# Nanobody mutations against a DUF503 protein

The target was a DUF503 domain-containing protein from Jeotgalibaca.

Target sequence: MAFVTVEISMRLFDSFSLKDKRSIVKSILKKMHNRYNASLAEVGFQEMINQSQLAVAVASQSKLIAQQTVEMIIRDMENLYEVEIYDLSYD

Starting nanobody, numbered sequentially along the chain: DVQLVESGGGVVQPGGSLRLSCVASGYTVGGLLLGWYRQAPGKEREKVAHISTLGIIDYADSAKGRFTISRDESKNTVYLQMNSLRPEDTAAYYCRAISLELARIYWGQGTLVTVSS

Predicted complex (target, then binder):
Amino acid sequence: MAFVTVEISMRLFDSFSLKDKRSIVKSILKKMHNRYNASLAEVGFQEMINQSQLAVAVASQSKLIAQQTVEMIIRDMENLYEVEIYDLSYD
Amino acid sequence: DVQLVESGGGVVQPGGSLRLSCVASGYTVGGLLLGWYRQAPGKEREKVAHISTLGIIDYADSAKGRFTISRDESKNTVYLQMNSLRPEDTAAYYCRAISLELARIYWGQGTLVTVSS
């Protein structure tokens, strides 16, 4: 099976209201979809100002390539946004 | 299981250099998304540098041009070479590893870096 699905939990440091949080999350979802053709959604902590949990799904030619794509998504989240990823789990 | 042990921290004057080492066991470093993080007293932990399983390297703006991350798979070790150190670089430095195969995040115990005259 050439899919990887993962839930990513993160803290957001530049968020001071739910409006800020939702704007940051929306930006993350759109950018990772556009860059990597990944399916992403917020699946937890929706009412928290400074945390979010995202589901990420990637299909690729192989499981290895799909894992490498998720790795690149994780890198970009932490490089482009003031966030810390503190948990991962498989779906 | 994966264990990370940092070393190489110490006291250095401004403008000096240090090389941090993080020795991994229980998994090859080539299969890990590796990074260095730091936490100064009273501050949030912040990223410093990452190296991916493919060798792709990213630096925080505060580290660009001064710090270099590298890895040596034969020693199962990731390094952070820190040059032109400033008092603002004073922090505990932590190695972090992410295994997507295991869906786990691992942290070392930290190594203290103090930059003072």

All structures and effects on binding described here were computed, not measured in an experiment.

## Variant 1: R96→L

R96, in the nanobody's CDR3, formed a salt bridge with E78 on a target helix. With leucine there, the design was expected to be a much weaker binder. No reliable complex emerged, probably because leucine could not supply the positive charge that paired with E78.

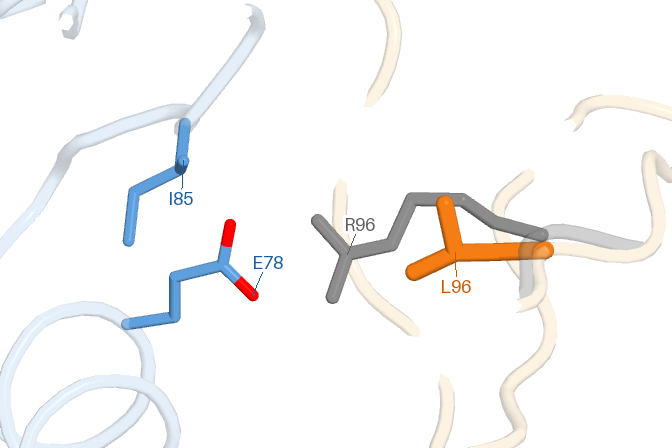
R96→L laid onto the earlier pose near E78 and I85, with the old side chain gray, the new one orange and target residues blue. In every panel, a dashed line is a polar contact in that particular model; the discussion ignores those that don't recur across predictions.

## Variant 2: H50→Y, L54→P, I56→E, E101→W

In CDR2, H50 hydrogen-bonded to target E78, L54 lay against Q68 and I56 against R75. In CDR3, E101 made a backbone hydrogen bond to target Y90. The modelled interface deteriorated sharply.

P54 still met Q68, but Y50 moved to R75, and W101 to K63 and Q67. E56 formed a salt bridge with R75 while the nanobody's D58 lost its own, so the new acid may only have displaced an existing partner. No single mutation could be blamed.

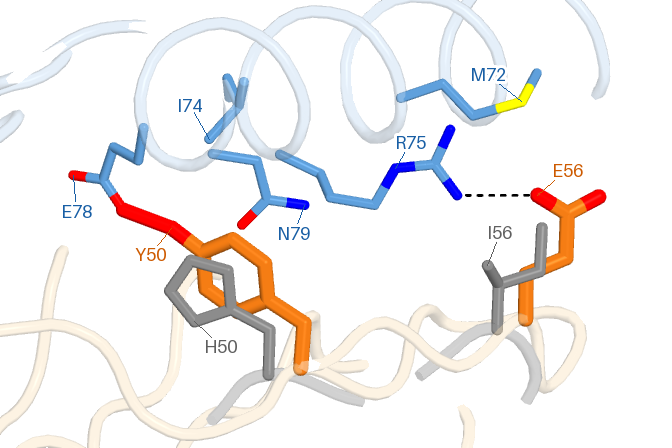
H50→Y and I56→E near target R75, E78 and N79.

## Variant 3: T53→S

T53 in CDR2 rested against target E71 and hydrogen-bonded to it through backbone and side chain. The serine variant was expected to be a stronger binder and became the working design.

S53 kept the hydrogen bonding without the packing. Elsewhere, D58 settled against target R75 and L100 against I74, though E101 lost its bond to Y90. Removing the methyl group perhaps let the loops seat differently.

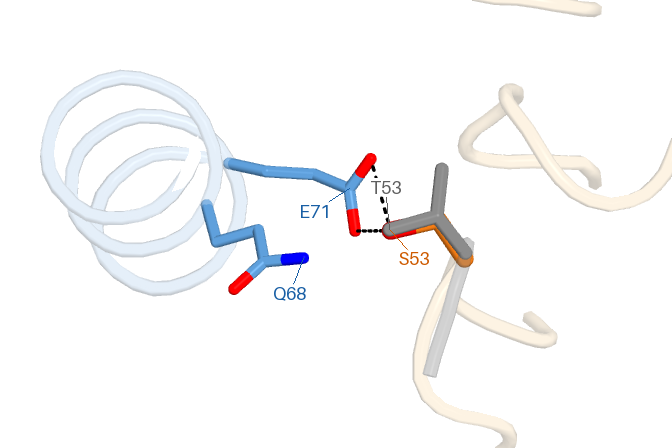
T53→S beside target Q68 and E71.

## Variant 4: I56→S

I56 leaned on target R75. Replacing it with serine made the modelled interface deteriorate. S56 hydrogen-bonded to R75 and touched M72, and H50 also reached R75, yet these additions apparently did not make up for losing a nonpolar surface against the arginine's long side chain.

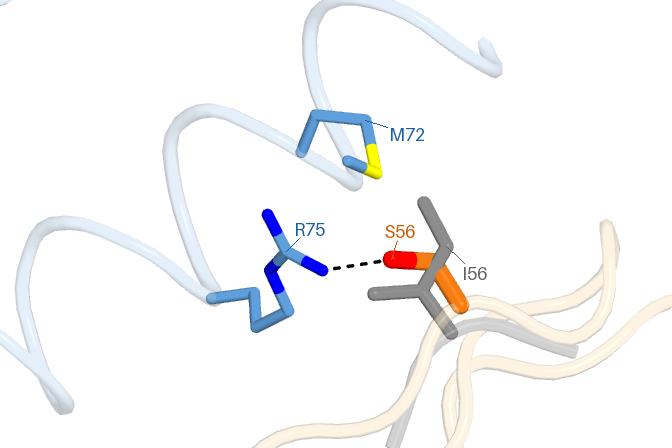
I56→S with target M72 and R75.

## Variant 5: L100→I

L100 in CDR3 covered Q67, V70, E71 and I74 of the target helix, and its backbone hydrogen-bonded to Y90. The modelled interface improved with isoleucine, which was carried forward.

I100 kept those contacts except I74. E101 regained its backbone bond to Y90, and L33 gained contact with R75. Branching closer to the backbone may have favored a better-fitting loop shape.

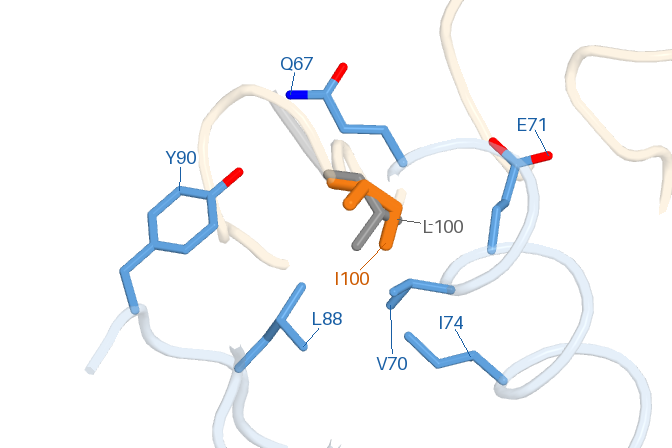
L100→I among target Q67, V70, E71, I74 and Y90.

## Variant 6: L32→P

L32 in CDR1 only grazed target E71. The proline variant was expected to be a far weaker binder. P32 was just as peripheral, while L33 gained a backbone bond to E71 and I98 met I74. The contacts did not explain the loss; proline may have strained the nanobody's own backbone.

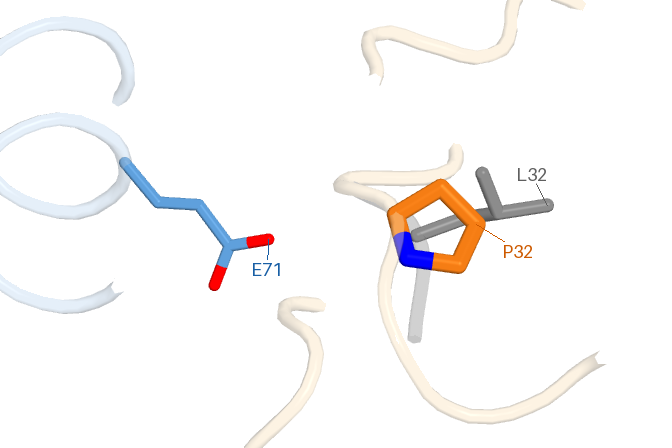
L32→P near target E71.

## Variant 7: L33→A, I100→L, E101→D, A103→P

L33 in CDR1 spanned target E71, I74 and R75. In CDR3, I100 sat on the helix and, like E101, bonded through its backbone to Y90, while A103 lay along L88, S89 and Y90. Together, the mutations caused a large deterioration in the modelled interface.

A33 reached only E71, and L100 and D101 hydrogen-bonded to Q67 instead of Y90. P103 kept alanine's contacts, but H50 let go of E78 and I56 of R75. Thinner coverage of the helix was a plausible cause.

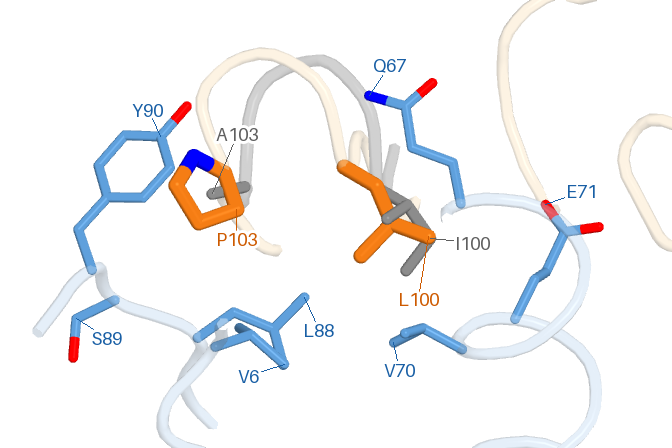
I100→L and A103→P near target Q67, E71 and L88 to Y90.

## Variant 8: L33→R, I56→P, I98→L, A103→V

L33 lay across target E71, I74 and R75, and I56 against M72 and R75. In CDR3, I98 hardly reached I74 and L88, and A103 contacted L88 through Y90. This combination was expected to be a stronger binder, and all four mutations entered the working design.

R33 formed a salt bridge with E78, despite approaching the like-charged R75. L98 nestled against I74 and L88, between the target's helix and strand, while P56 stayed on R75 and V103 kept alanine's partners. Framework K47 switched from N79 to the backbone of Y81, and the hydrogen bonds from H50 to E78 and I100 to Y90 disappeared. The new charge pair and fuller hydrophobic packing could both have helped.

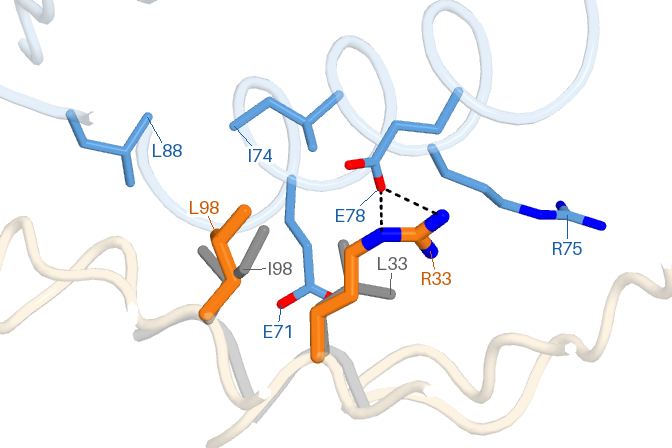
L33→R and I98→L with target I74, R75, E78 and L88.

## Variant 9: S52→D, S53→I, D58→Y, L98→A

In CDR2, S52 skirted target E71 and R75, S53 hydrogen-bonded to E71, and D58 paired with R75 and touched N79. L98 contacted I74 and L88. The variant was expected to be a much weaker binder and had no dependable pose. It had given up a hydroxyl, the acid facing R75 and hydrophobic bulk at once, and any of these could have mattered.

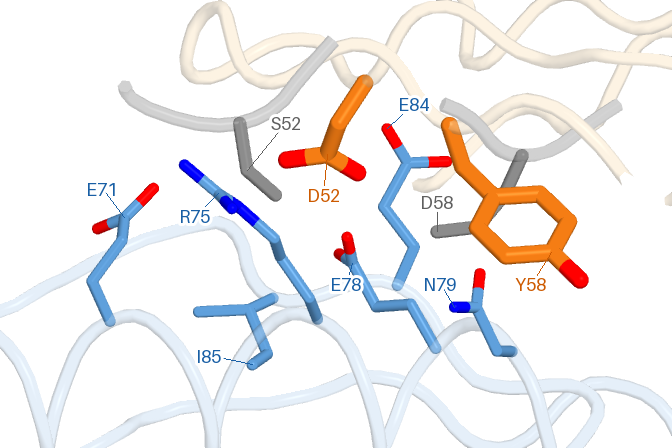
S52→D and D58→Y, with target E71, R75 and N79.

## Variant 10: S53→T

S53, hydrogen-bonded to target E71, was returned to threonine. The modelled interface was essentially unchanged, and serine stayed. T53 preserved the bonding and added packing against E71. Either small hydroxyl residue seemed to serve here, suggesting that serine's earlier advantage depended on its surroundings.

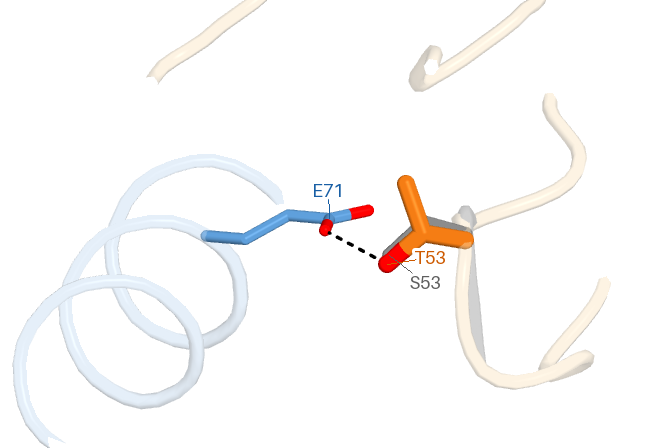
S53→T beside target E71.

## Variant 11: S53→Q

The same serine, with its bonds to target E71, was next replaced by glutamine. The modelled interface deteriorated markedly. Q53 scarcely contacted E71, and K47 lost its bond to the Y81 backbone. Although glutamine can donate hydrogen bonds, it was probably too long for the close approach that serine and threonine allowed.

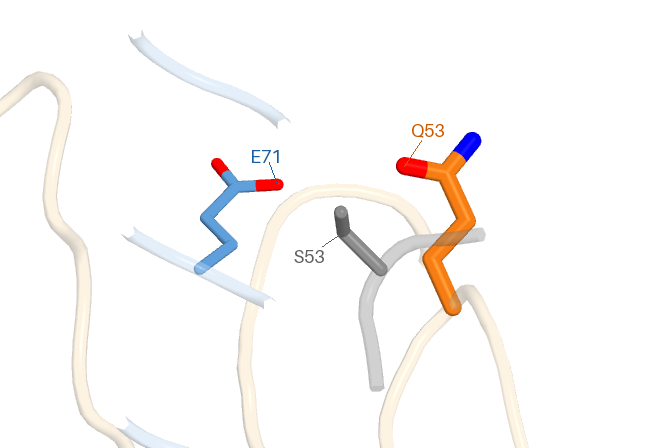
S53→Q near target E71.

## Variant 12: R33→L

R33 bridged to target E78 and lay against E71 and R75. With leucine restored, the design was expected to be a weaker binder.

L33 kept that packing but not the salt bridge. H50 regained its bond to E78, K47 returned to N79, and P56 slipped off R75. This isolated reversal suggested that arginine's pairing with E78 outweighed any repulsion from R75.

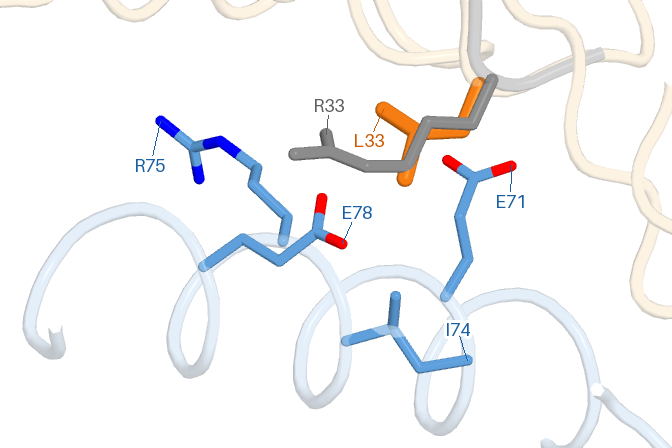
R33→L among target E71, R75 and E78.

## Variant 13: D58→R

D58 made a salt bridge with target R75 and rested on N79. Reversing its charge made the modelled interface deteriorate severely, leaving no trustworthy pose. The likely reason was that an attractive pair had become a repulsive one, with R33 already adding positive charge nearby.

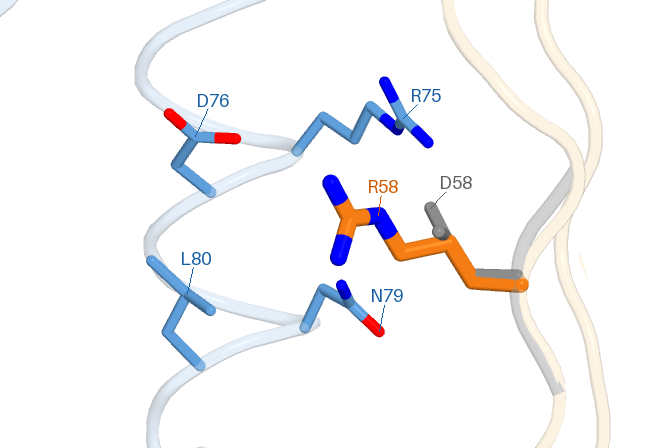
D58→R laid onto the earlier pose near target R75, D76 and N79.

## Variant 14: R33→Y, S53→G, L54→A, D58→P

R33 and D58 paired with target E78 and R75 respectively, S53 bonded to E71, and L54 touched Q68. A far weaker binder was expected from this set, and the complex could not be placed with confidence. Removing complementary charges together with the serine hydroxyl probably left too little to hold the helix, though the individual effects were not separable.

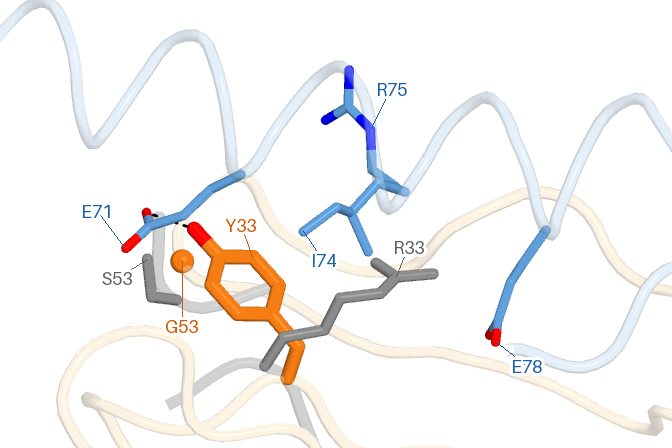
R33→Y and S53→G, with target E71, R75 and E78.

## Variant 15: V103→R

V103 lay along target L88, S89 and Y90. Arginine left the modelled interface about as good as before, so valine was retained. R103 kept S89 and Y90, lost L88 and hydrogen-bonded to the backbone of target T5. The polar gain may have offset the lost packing.

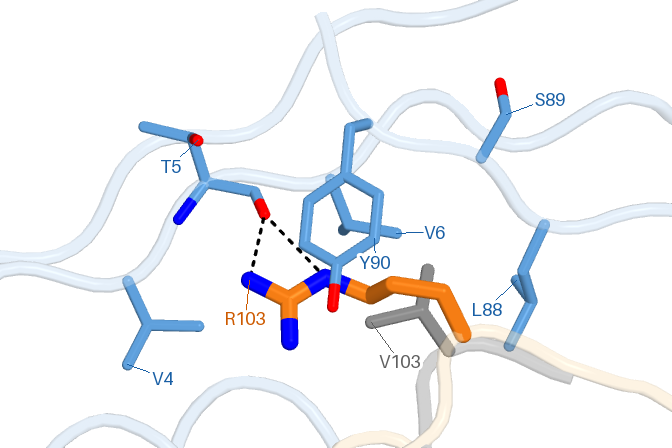
V103→R near target T5, L88, S89 and Y90.

## Variant 16: P56→G

P56 pressed against target R75. The glycine variant was expected to be a weaker binder. G56 made almost no contact with R75, and although framework R45 moved away from the like-charged target R11, that did not compensate. As with serine, the loss of nonpolar cover was a likely cause, perhaps compounded by a looser loop.

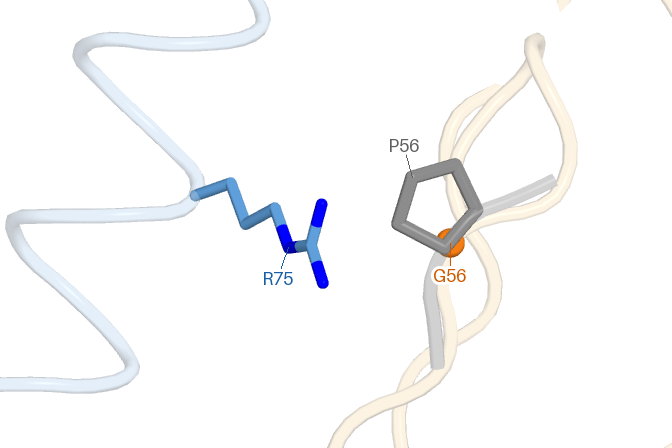
P56→G beside target R75.

## Variant 17: I57→P, R96→G, L98→I, S99→D

I57 in CDR2 and S99 in CDR3 only brushed target R75 and L88 respectively. R96 paired with E78 and bonded to the I85 backbone, while L98 sat on I74 and L88. The modelled interface deteriorated greatly, and no convincing pose remained. Losing R96 was the leading suspect, given variant 1, but the other mutations may have contributed.

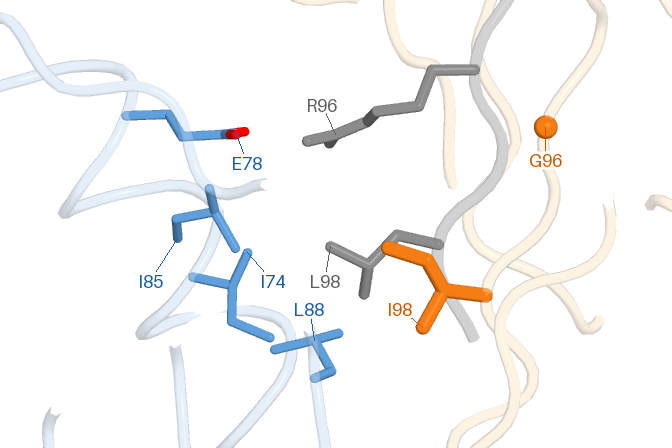
R96→G and L98→I, with target I74, E78, I85 and L88.

## Variant 18: T28→S, G30→S, R33→L, S53→T

T28 and G30 in CDR1 had no lasting target contact, whereas R33 bridged to E78 and S53 bonded to E71. This variant was expected to be a much weaker binder.

S28 and S30 stayed clear of the target, T53 held E71, and L33 touched only E71. P56 also left R75. The loss exceeded that from R33→L alone, although S53→T alone had been neutral. The contacts did not fully explain this; an altered CDR1 shape was one possibility.

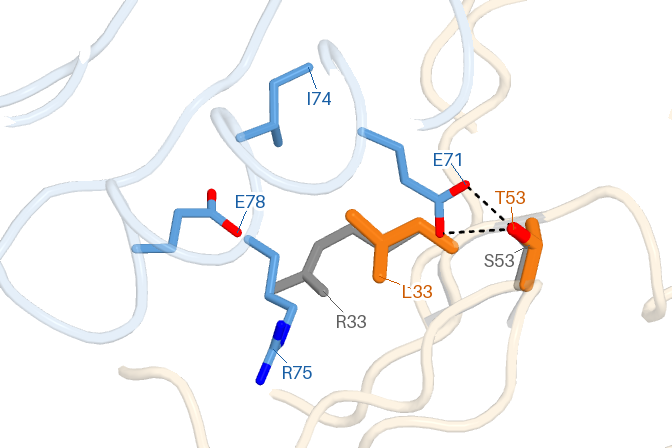
R33→L and S53→T near target E71, R75 and E78.

## The final design

The best design was variant 8, carrying L33→R, T53→S, I56→P, I98→L, L100→I and A103→V relative to the start. It was expected to be a far stronger binder than the starting nanobody, and its interface was predicted with confidence.

Final sequence: DVQLVESGGGVVQPGGSLRLSCVASGYTVGGLRLGWYRQAPGKEREKVAHISSLGPIDYADSAKGRFTISRDESKNTVYLQMNSLRPEDTAAYYCRALSIELVRIYWGQGTLVTVSS

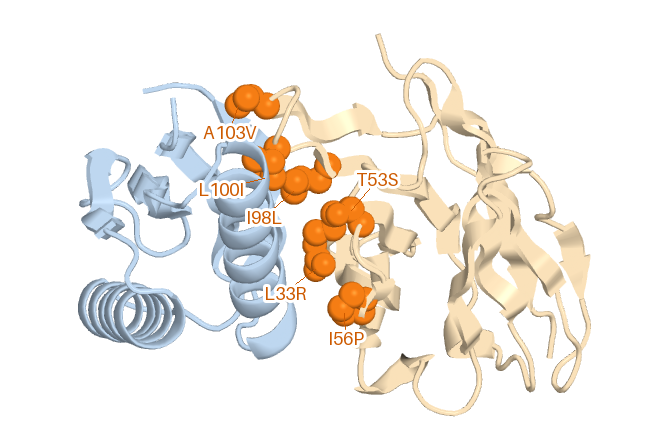
The final complex, with the target pale blue, the nanobody pale orange and the mutated side chains as orange spheres.

## What the predictions favored

The interface centered on the target helix from Q67 to N79, where the predictions favored complementary charges: arginines at nanobody positions 96 and 33 for E78, and aspartate at 58 for R75. They also favored a small hydroxyl residue at 53 for E71, and nonpolar cover for R75 from position 56, whether proline or isoleucine.

In CDR3, hydrophobic side chains suited the helix and adjoining strand. Isoleucine outperformed leucine at 100, and L98 contacted target I74 and L88, though its benefit was never isolated. Position 103 accepted valine or arginine. I105 lay along target I85 to L88, and framework E44, R45 and K47 added contacts, but none of these positions was varied.

The predictions argued against removing the charges facing E78, a positive residue at 58, glutamine at 53, serine or glycine at 56, and proline at 32, even though that position hardly met the target.